# Nanobody mutants against ATP synthase subunit delta

The target is ATP synthase subunit delta from Gammaproteobacteria.

Target sequence: MSEFITVARPYAKAAFDFAVEHQSVERWQDMLAFAAEVTKNEQMAELLSGALAPETLAESFIAVCGEQLDENGQNLIRVMAENGRLNALPDVLEQFIHLRAVSEATAEVDVISAAALSEQQLAKISAAMEKRLSRKS

Starting nanobody, numbered sequentially along the chain: EVQLLESGGGEVQPGGSLRLSCAASGFTTPPLIESWYRQAPGKQREWVSVIVVDGIILYAESVKGRFTISRDNAKNTLYLQMSSLRAEDTAVYYCAKLVIEGGRITNYWGQGTLVTVKP

Predicted starting complex, target first:
Amino acid sequence: MSEFITVARPYAKAAFDFAVEHQSVERWQDMLAFAAEVTKNEQMAELLSGALAPETLAESFIAVCGEQLDENGQNLIRVMAENGRLNALPDVLEQFIHLRAVSEATAEVDVISAAALSEQQLAKISAAMEKRLSRKS
Amino acid sequence: EVQLLESGGGEVQPGGSLRLSCAASGFTTPPLIESWYRQAPGKQREWVSVIVVDGIILYAESVKGRFTISRDNAKNTLYLQMSSLRAEDTAVYYCAKLVIEGGRITNYWGQGTLVTVKP
């Protein structure tokens, strides 16, 4: 990671948030991996470096990807092409994988924290009940 | 075996015309991109024209209006009709195709055909 903010980061964040919301993180990673491979292909790389209109570049890229992209993946390609950022797709994939790894670690911490809180709540309820029962006695 | 064989190159006067052909054989899947590239002496290879699987045809700015790419599906042959040729069009011209094989993107290149535009 040569920069703290890269061109790829906003696209990766948007794709990841969408993927989490729609329970499709694995599908998105597969789509991004294939799209990144397309950008690295020598014939495609030369087209991407040219002065083609963004809409033409997007539709050509989508056509090459075919069924490897669903409609949401295609929309990401269109947005990235409009902003001239298709060459950032390999970096988008890396950032997406990073976000996924962080999310999985955070989810594990949240589960541990929720379990610990439940134990504390139960302990408070038990103590209150013991105090209450002792007064009756 | 996959093969791309270019033909139709030669020497031509400025303003002249040539038609290049690329005969393809051995492909098991339809190409995603079919293209012509060229490489002049001492220069990097550059794309000239492309047909994308969705039917979009693209030309490099330096050849727009002078070159026409086409294909004959029955003959499995890609063409480049070159008109109004200039000295700077002198190069080895390559046919190239991009396909998906086994879930991977694969490039195929021909051996090239020389076009020389004499002063």
């Amino acid at each position: 990671m040569s920069e703290f903010i890269t061109v790829a980061r906003p696209y990766a964040k948007a794709a990841f948030d969408f993927a989490v919301e729609h329970q499709s993180v694995e599908r998105w990673q597969d789509m991004l991996a294939f799209a990144a491979e397309v950008t690295k292909n020598e014939q495609m790389a030369e087209l991407l470096s040219g002065a083609l209109a963004p809409e033409t570049l997007a539709e050509s890229f989508i056509a090459v990807c075919g069924e490897q992209l669903d409609e949401n993946g295609q929309n990401l390609i269109r947005v990235m092409a409009e902003n001239g950022r298709l060459n950032a797709l390999p970096d988008v994939l890396e950032q997406f994988i990073h976000l996924r790894a962080v999310s999985e670690a955070t989810a594990e911490v949240d589960v541990i924290s929720a379990a610990a809180l439940s134990e504390q709540q139960l302990a408070k309820i038990s103590a209150a009940m013991e105090k209450r029962l002792s007064r009756k006695s | 075996e996959v093969q791309l064989l270019e033909s139709g190159g030669g020497e031509v006067q400025p303003g002249g015309s040539l038609r290049l052909s690329c005969a393809a054989s051995g492909f098991t899947t339809p190409p995603l991109i079919e293209s012509w590239y060229r490489q002049a002496p001492g220069k990097q290879r550059e794309w000239v024209s492309v047909i994308v699987v969705d039917g979009i045809i693209l030309y490099a700015e330096s050849v727009k209006g002078r070159f026409t790419i086409s294909r004959d599906n029955a003959k499995n042959t890609l063409y480049l009709q070159m008109s109004s040729l200039r000295a700077e069009d002198t190069a080895v011209y390559y046919c190239a195709k991009l396909v998906i094989e086994g879930g991977r993107i694969t490039n195929y290149w021909g051996q090239g055909t020389l076009v020389t535009v004499k002063p």

All structures and binding effects here are computed rather than measured, and may be mistaken.

## p.Ile105His

The binder's Ile105, in CDR3, rests against target Phe34, Glu37, Val38 and Asn41. In which direction does p.Ile105His push predicted binding?

Steeply downward, so we keep the starting design. The mutant cannot be placed reliably on the target. A polar ring probably makes a poor substitute for an aliphatic side chain beside Phe34 and Val38.

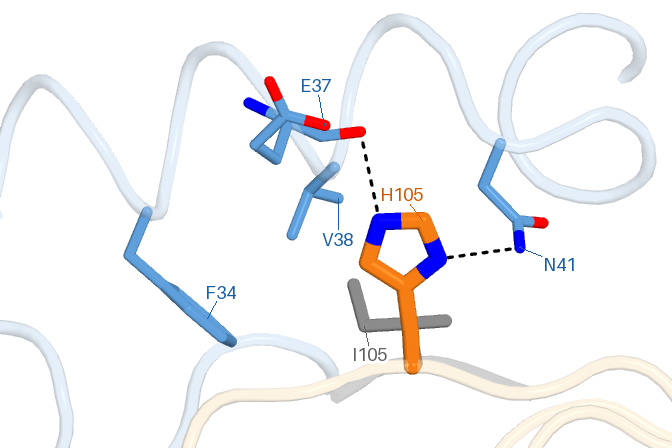
The p.Ile105His site, with the old side chain gray, the new one orange, and target Phe34, Glu37, Val38 and Asn41 blue. Only one of the repeated predictions is pictured each time, with dashes for its possible hydrogen bonds; only those that persist from model to model count as bonds in the text.

## p.Asp54Phe

In CDR2, binder Asp54 touches target Ala63. Relative to the best design so far, is the p.Asp54Phe mutant a tighter or a looser binder?

Looser, by prediction, and we drop it. Phenylalanine still meets Ala63, but contacts shift around it: binder Trp47 and Val50 lose target Leu47, while binder Val52 trades target Ser60 for Leu47. The bulky ring may disturb how this region sits.

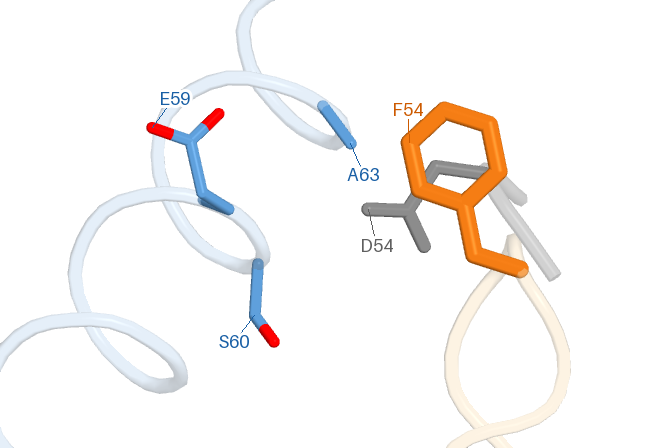
The p.Asp54Phe site with target Glu59, Ser60 and Ala63.

## p.Ile100Leu

Binder Ile100, in CDR3, lies against the helical target residue Phe34. Is p.Ile100Leu an upgrade for binding?

Yes, a large predicted upgrade, and we carry it forward. Leucine touches the same Phe34, so the contacts alone do not explain the gain. Moving the side chain's branch away from the backbone may let the loop settle more comfortably.

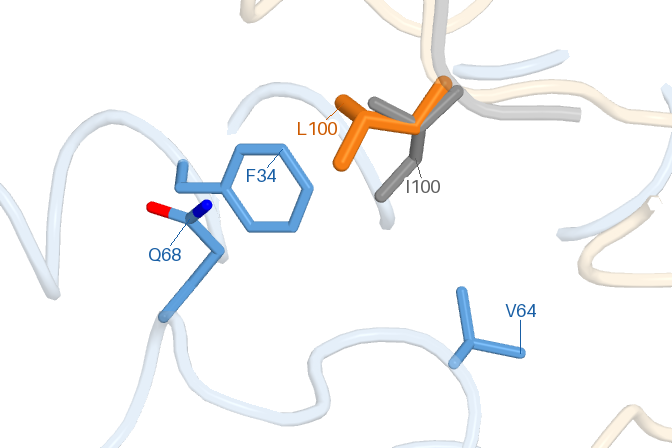
The p.Ile100Leu site with target Phe34, Val64 and Gln68.

## p.Val52Tyr and p.Asp54Tyr

In the binder's CDR2, Val52 meets target Ser60 and Asp54 meets target Ala63. Could p.Val52Tyr with p.Asp54Tyr give a tighter hold?

No, the modelled hold is far looser, and neither is kept. Tyr52 hydrogen-bonds to the backbone of target Gln43 and Leu47, and Tyr54 retains Ala63, but binder Asn107 loses its packing on target Glu42 and binder Trp109 its hydrogen bond there. Accommodating two large rings may displace the binder.

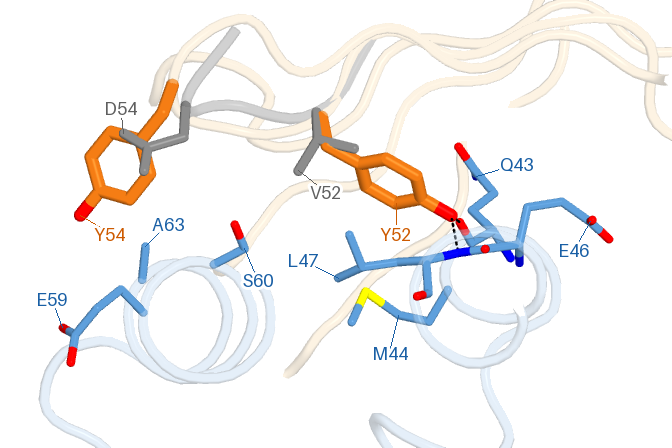
The p.Val52Tyr and p.Asp54Tyr sites with target Gln43, Leu47, Ser60 and Ala63, the old binder overlaid on the new pose.

## p.Asn107Thr

Binder Asn107, in CDR3, hydrogen-bonds to target Asn41 and Gln43 and leans on Glu42. Does p.Asn107Thr strengthen or weaken the complex?

It weakens the predicted complex, so asparagine stays. Threonine keeps both bonding partners but loses Glu42, and the backbone hydrogen bond from binder Lys97 to target Gln43 disappears. Its shorter, branched shape probably fits this polar patch less well.

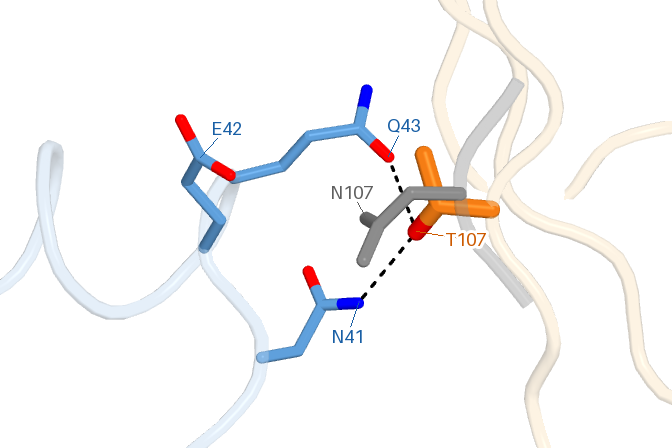
The p.Asn107Thr site with target Asn41, Glu42 and Gln43.

## p.Leu98Gln

Binder Leu98, in CDR3, sits against Asn41 in a target loop. Suppose someone claims that p.Leu98Gln makes a better binder. Do you agree?

You should disagree: predicted binding is far worse, with no dependable bound arrangement, and leucine stays. Although Asn41 is polar, target Met44 and Val64 lie nearby, so the site may need a hydrophobic occupant.

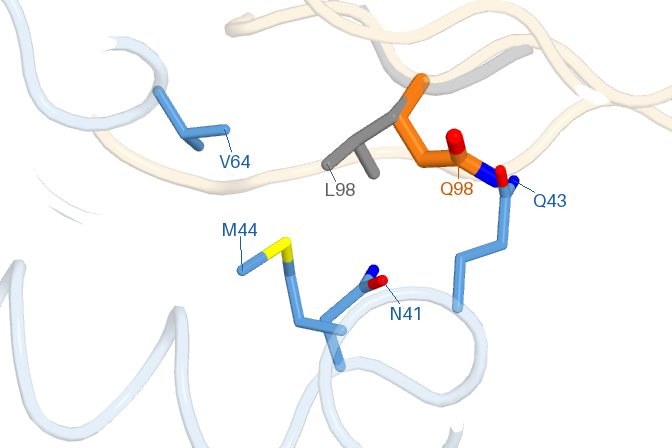
The p.Leu98Gln mutant laid onto the earlier pose, with target Asn41, Gln43, Met44 and Val64.

## p.Ser35His

Binder Ser35, in CDR1, hydrogen-bonds to target Gln43. Which way does p.Ser35His move binding?

Sharply downward in the prediction, so we retain serine. No trustworthy placement emerges from which to read new contacts. Histidine can also form hydrogen bonds, but its ring may not fit where a small hydroxyl does.

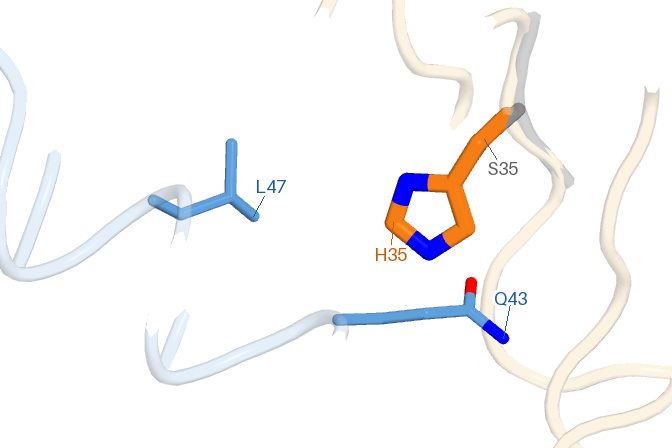
The p.Ser35His mutant laid onto the earlier pose, with target Gln43 and Leu47.

## p.Leu98Arg

Return to binder Leu98 and its partner, target Asn41. Does p.Leu98Arg make a tighter or a looser binder than the best design so far?

A far looser one, as computed, and we discard it. How it would dock is uncertain. Arginine is long and charged, and burying it in leucine's place is probably costly.

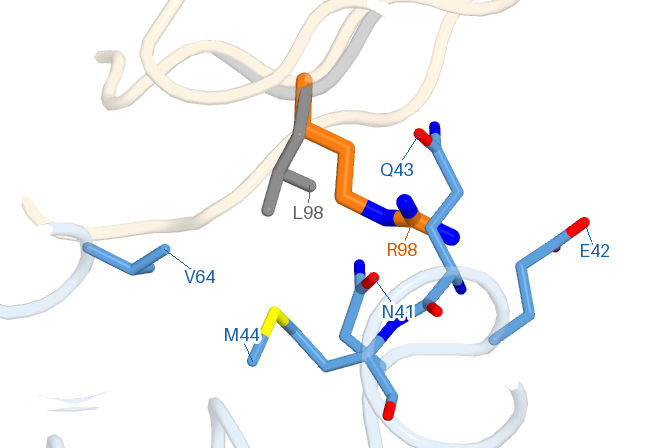
The p.Leu98Arg mutant laid onto the earlier pose, with target Asn41, Glu42, Met44 and Val64.

## p.Tyr108Asn

Binder Tyr108, in CDR3, only grazes target Gln43. Is p.Tyr108Asn an upgrade?

No, it is a predicted downgrade, and tyrosine remains. Asparagine grazes Gln43 too, so the contacts offer no explanation. Perhaps the aromatic ring supports the binder's own loop.

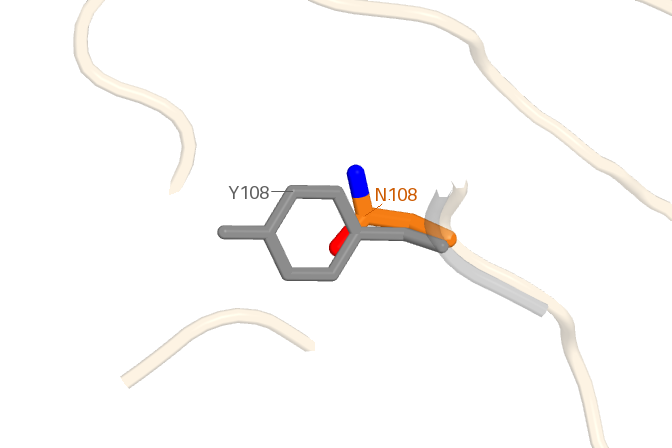
The p.Tyr108Asn site, with no target residue close enough to draw.

## p.Asp54Tyr and p.Leu98His

Binder Asp54 and Leu98 touch target Ala63 and Asn41, respectively. Could p.Asp54Tyr with p.Leu98His tighten the hold?

No, the expected hold is much looser, with no convincing docked structure, and both are dropped. We cannot divide the blame, though each resembles an earlier loss: a ring at position 54 and a polar group at 98.

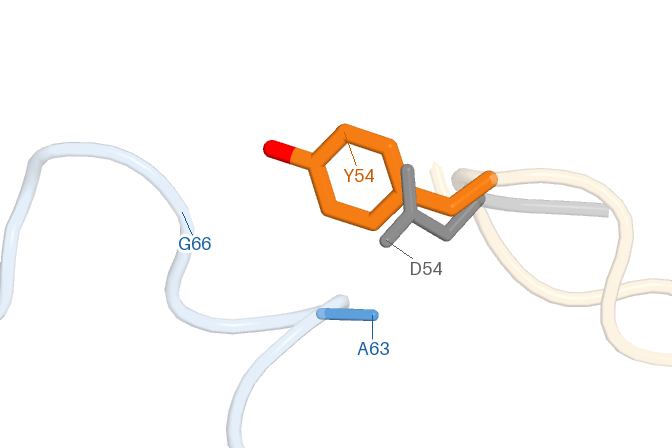
The p.Asp54Tyr site with target Ala63 and Gly66, the mutant laid onto the earlier pose.

## p.Arg104Tyr and p.Tyr108Asp

In the binder's current CDR3, Arg104 just brushes target Glu37, and Tyr108 skims target Gln43. Do p.Arg104Tyr and p.Tyr108Asp together strengthen or weaken the complex?

They greatly weaken the modelled complex and are set aside. Neither new residue contacts the target steadily. Binder Asp54 loses target Ala63, while binder Asn107's packing and Trp109's hydrogen bond at target Glu42 vanish. An altered loop shape, or a more negative charge near an acidic surface, could be responsible.

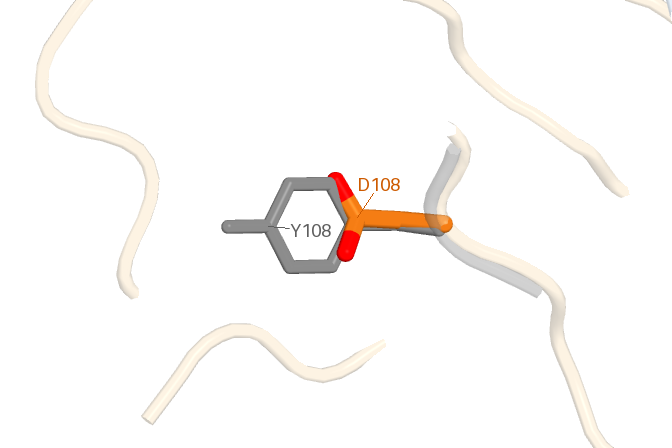
The p.Tyr108Asp site, with no target residue near enough to draw.

## p.Leu32Ile

Binder Leu32, in CDR1, nestles against Val64 on a target helix. Would you agree that p.Leu32Ile improves on the best design so far?

The prediction disagrees: binding is worse, so leucine stays. Isoleucine still reaches Val64, but neighboring binder Ile33 loses target Met44. Branching nearer the backbone may nudge CDR1 out of position.

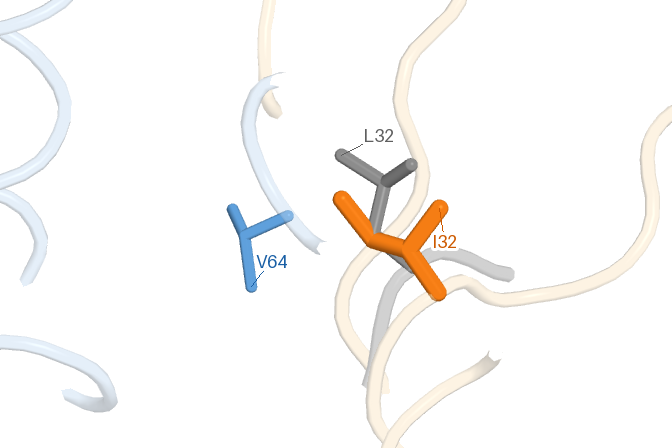
The p.Leu32Ile site with target Val64.

## p.Asn107Val

Recall that binder Asn107 bonds to target Asn41 and Gln43 and touches Glu42. Where does p.Asn107Val push predicted binding?

Far downward, leaving no reliable pose, and we reject it. Valine resembles threonine in shape but lacks its hydroxyl. The heavier loss suggests that side-chain hydrogen bonding matters here.

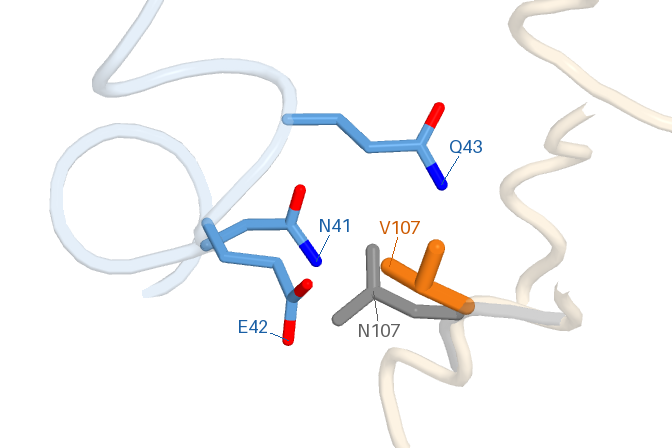
The p.Asn107Val mutant laid onto the earlier pose, with target Asn41, Glu42 and Gln43.

## p.Leu100Lys

Binder Leu100 rests on target Phe34. Is the p.Leu100Lys mutant tighter or looser than the best design so far?

Neither; predicted affinity is about the same, and we keep leucine. Lysine touches Phe34 and adds target Gln68, while binder Asn107 gains packing against target Gln43. Its hydrocarbon stem, unbranched near the backbone, can plausibly stand in for leucine.

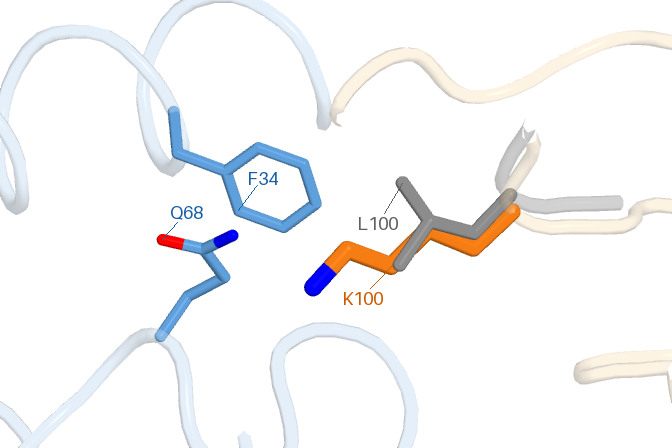
The p.Leu100Lys site with target Phe34 and Gln68.

## p.Val53Lys and p.Leu98Asn

Binder Val53, in CDR2, contacts target Ala63, while binder Leu98 contacts target Asn41. Is p.Val53Lys with p.Leu98Asn an upgrade?

No, it is a large computed downgrade, and neither goes forward. Asn98 gains a hydrogen bond to Asn41, but Lys53 scarcely reaches target Ala63 and Gly66, and contacts with target Phe34 and Glu42 are lost elsewhere. The new bond apparently cannot repay the lost packing, though either mutation could be at fault.

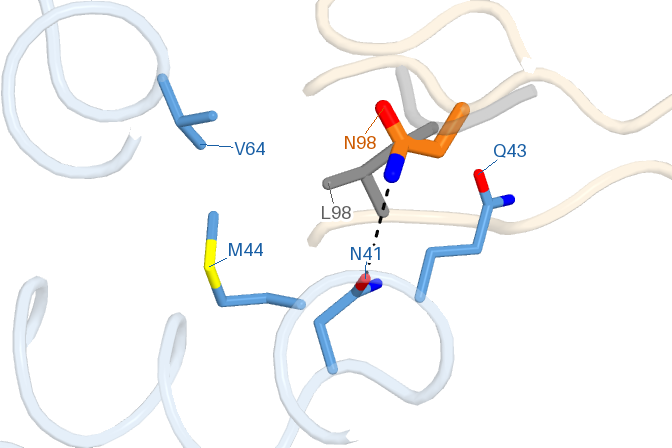
The p.Leu98Asn site with target Asn41, Gln43, Met44 and Val64.

## p.Val53Phe and p.Ile105His

Binder Val53 meets target Ala63, and binder Ile105 covers target Phe34, Val38 and Asn41. Could p.Val53Phe with p.Ile105His give a firmer grip?

No, the predicted grip is far weaker, the placement is unresolved, and we keep neither. Histidine at 105 already fares badly alone, so this says little about phenylalanine at 53.

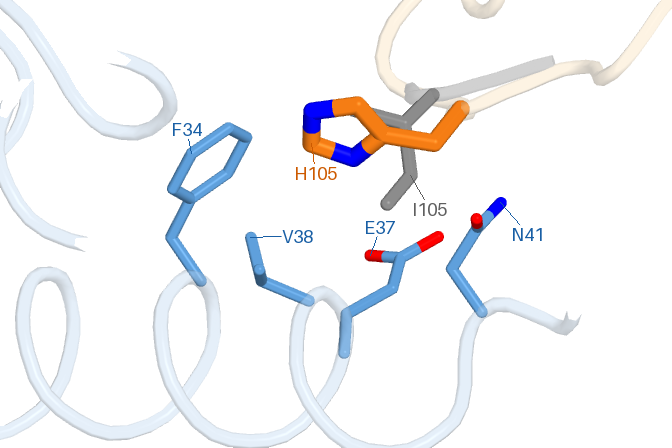
The p.Ile105His site with target Phe34, Glu37, Val38 and Asn41, the mutant laid onto the earlier pose.

## p.Ile33Leu

Binder Ile33, in CDR1, presses against target Met44 and Val64. Does p.Ile33Leu strengthen or weaken the complex?

It strengthens the predicted complex and joins p.Ile100Leu in the best design so far. Leucine keeps Val64 but loses Met44, so the contacts do not account for the improvement. Its shape may suit this hydrophobic patch with less strain.

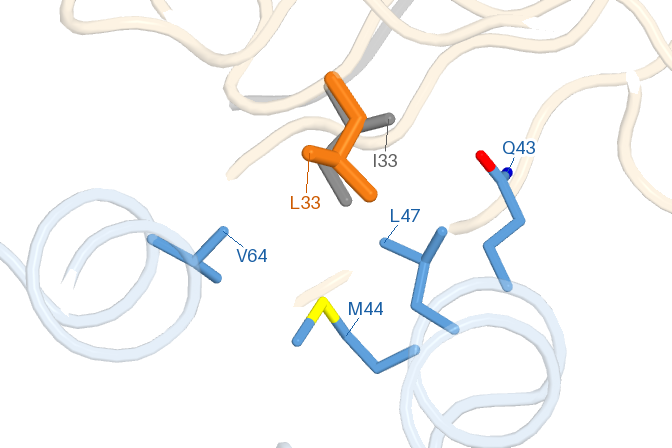
The p.Ile33Leu site with target Gln43, Met44, Leu47 and Val64.

## p.Asp54Gly and p.Ile105Leu

Binder Asp54 touches target Ala63, and binder Ile105 now meets target Phe34, Glu37, Val38 and Asn41. Someone claims that p.Asp54Gly with p.Ile105Leu binds better. Agree or disagree?

Agree; predicted binding improves, and both are kept. Gly54 has no lasting target contact, Leu105 retains only Val38, and binder Leu33 picks up target Met44. Glycine may relax CDR2 or help by removing a charge near target Glu59, and leucine preserves an aliphatic contact, but neither can be credited alone.

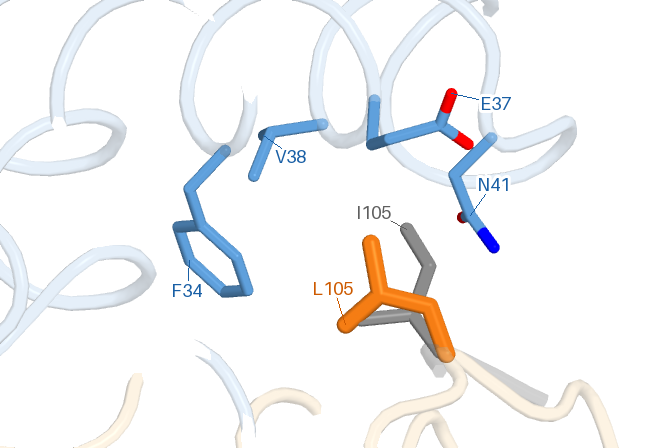
The p.Ile105Leu site with target Phe34, Glu37, Val38 and Asn41, the old binder overlaid on the new pose.

## What does this target want from a binder?

The best design overall combines p.Ile33Leu, p.Asp54Gly, p.Ile100Leu and p.Ile105Leu. It is predicted to bind far better than the start, with a confidently modelled interface.

Final sequence: EVQLLESGGGEVQPGGSLRLSCAASGFTTPPLLESWYRQAPGKQREWVSVIVVGGIILYAESVKGRFTISRDNAKNTLYLQMSSLRAEDTAVYYCAKLVLEGGRLTNYWGQGTLVTVKP

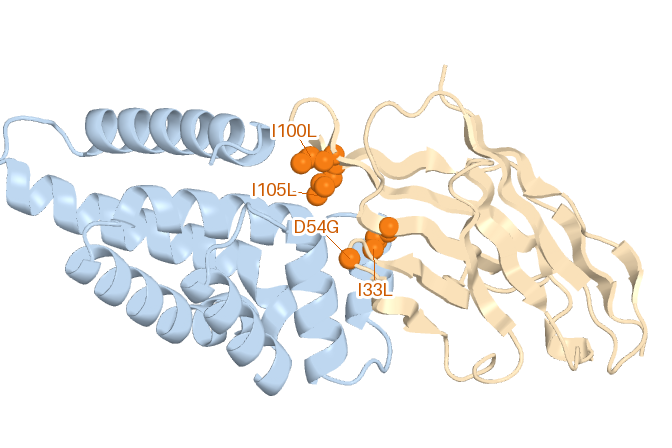
The final complex, with the target pale blue, the binder pale orange, and side chains that differ from the start as orange spheres.

The predictions favor aliphatic side chains against the target's helices: binder Leu32 and Leu33 on Val64, Leu33 also on Met44, Leu100 on Phe34 and Leu105 on Val38. Leucine outperforms isoleucine at 32, 33 and 100, although lysine serves about as well as leucine at 100.

Around target Asn41, Glu42 and Gln43, they favor hydrophobic packing from binder Leu98, with hydrogen bonds from binder Asn107, Trp109 and the Lys97 backbone. The binder's framework Tyr37 and Trp47, never varied here, add contacts around target Glu46.

In the binder, they favor keeping Ser35 small and Tyr108 in place. They argue against aromatic bulk at 54, polar or charged residues at 98, histidine at 105, and threonine or especially valine at 107. Throughout, predicted binding seems to reward a comfortable fit more than added contacts.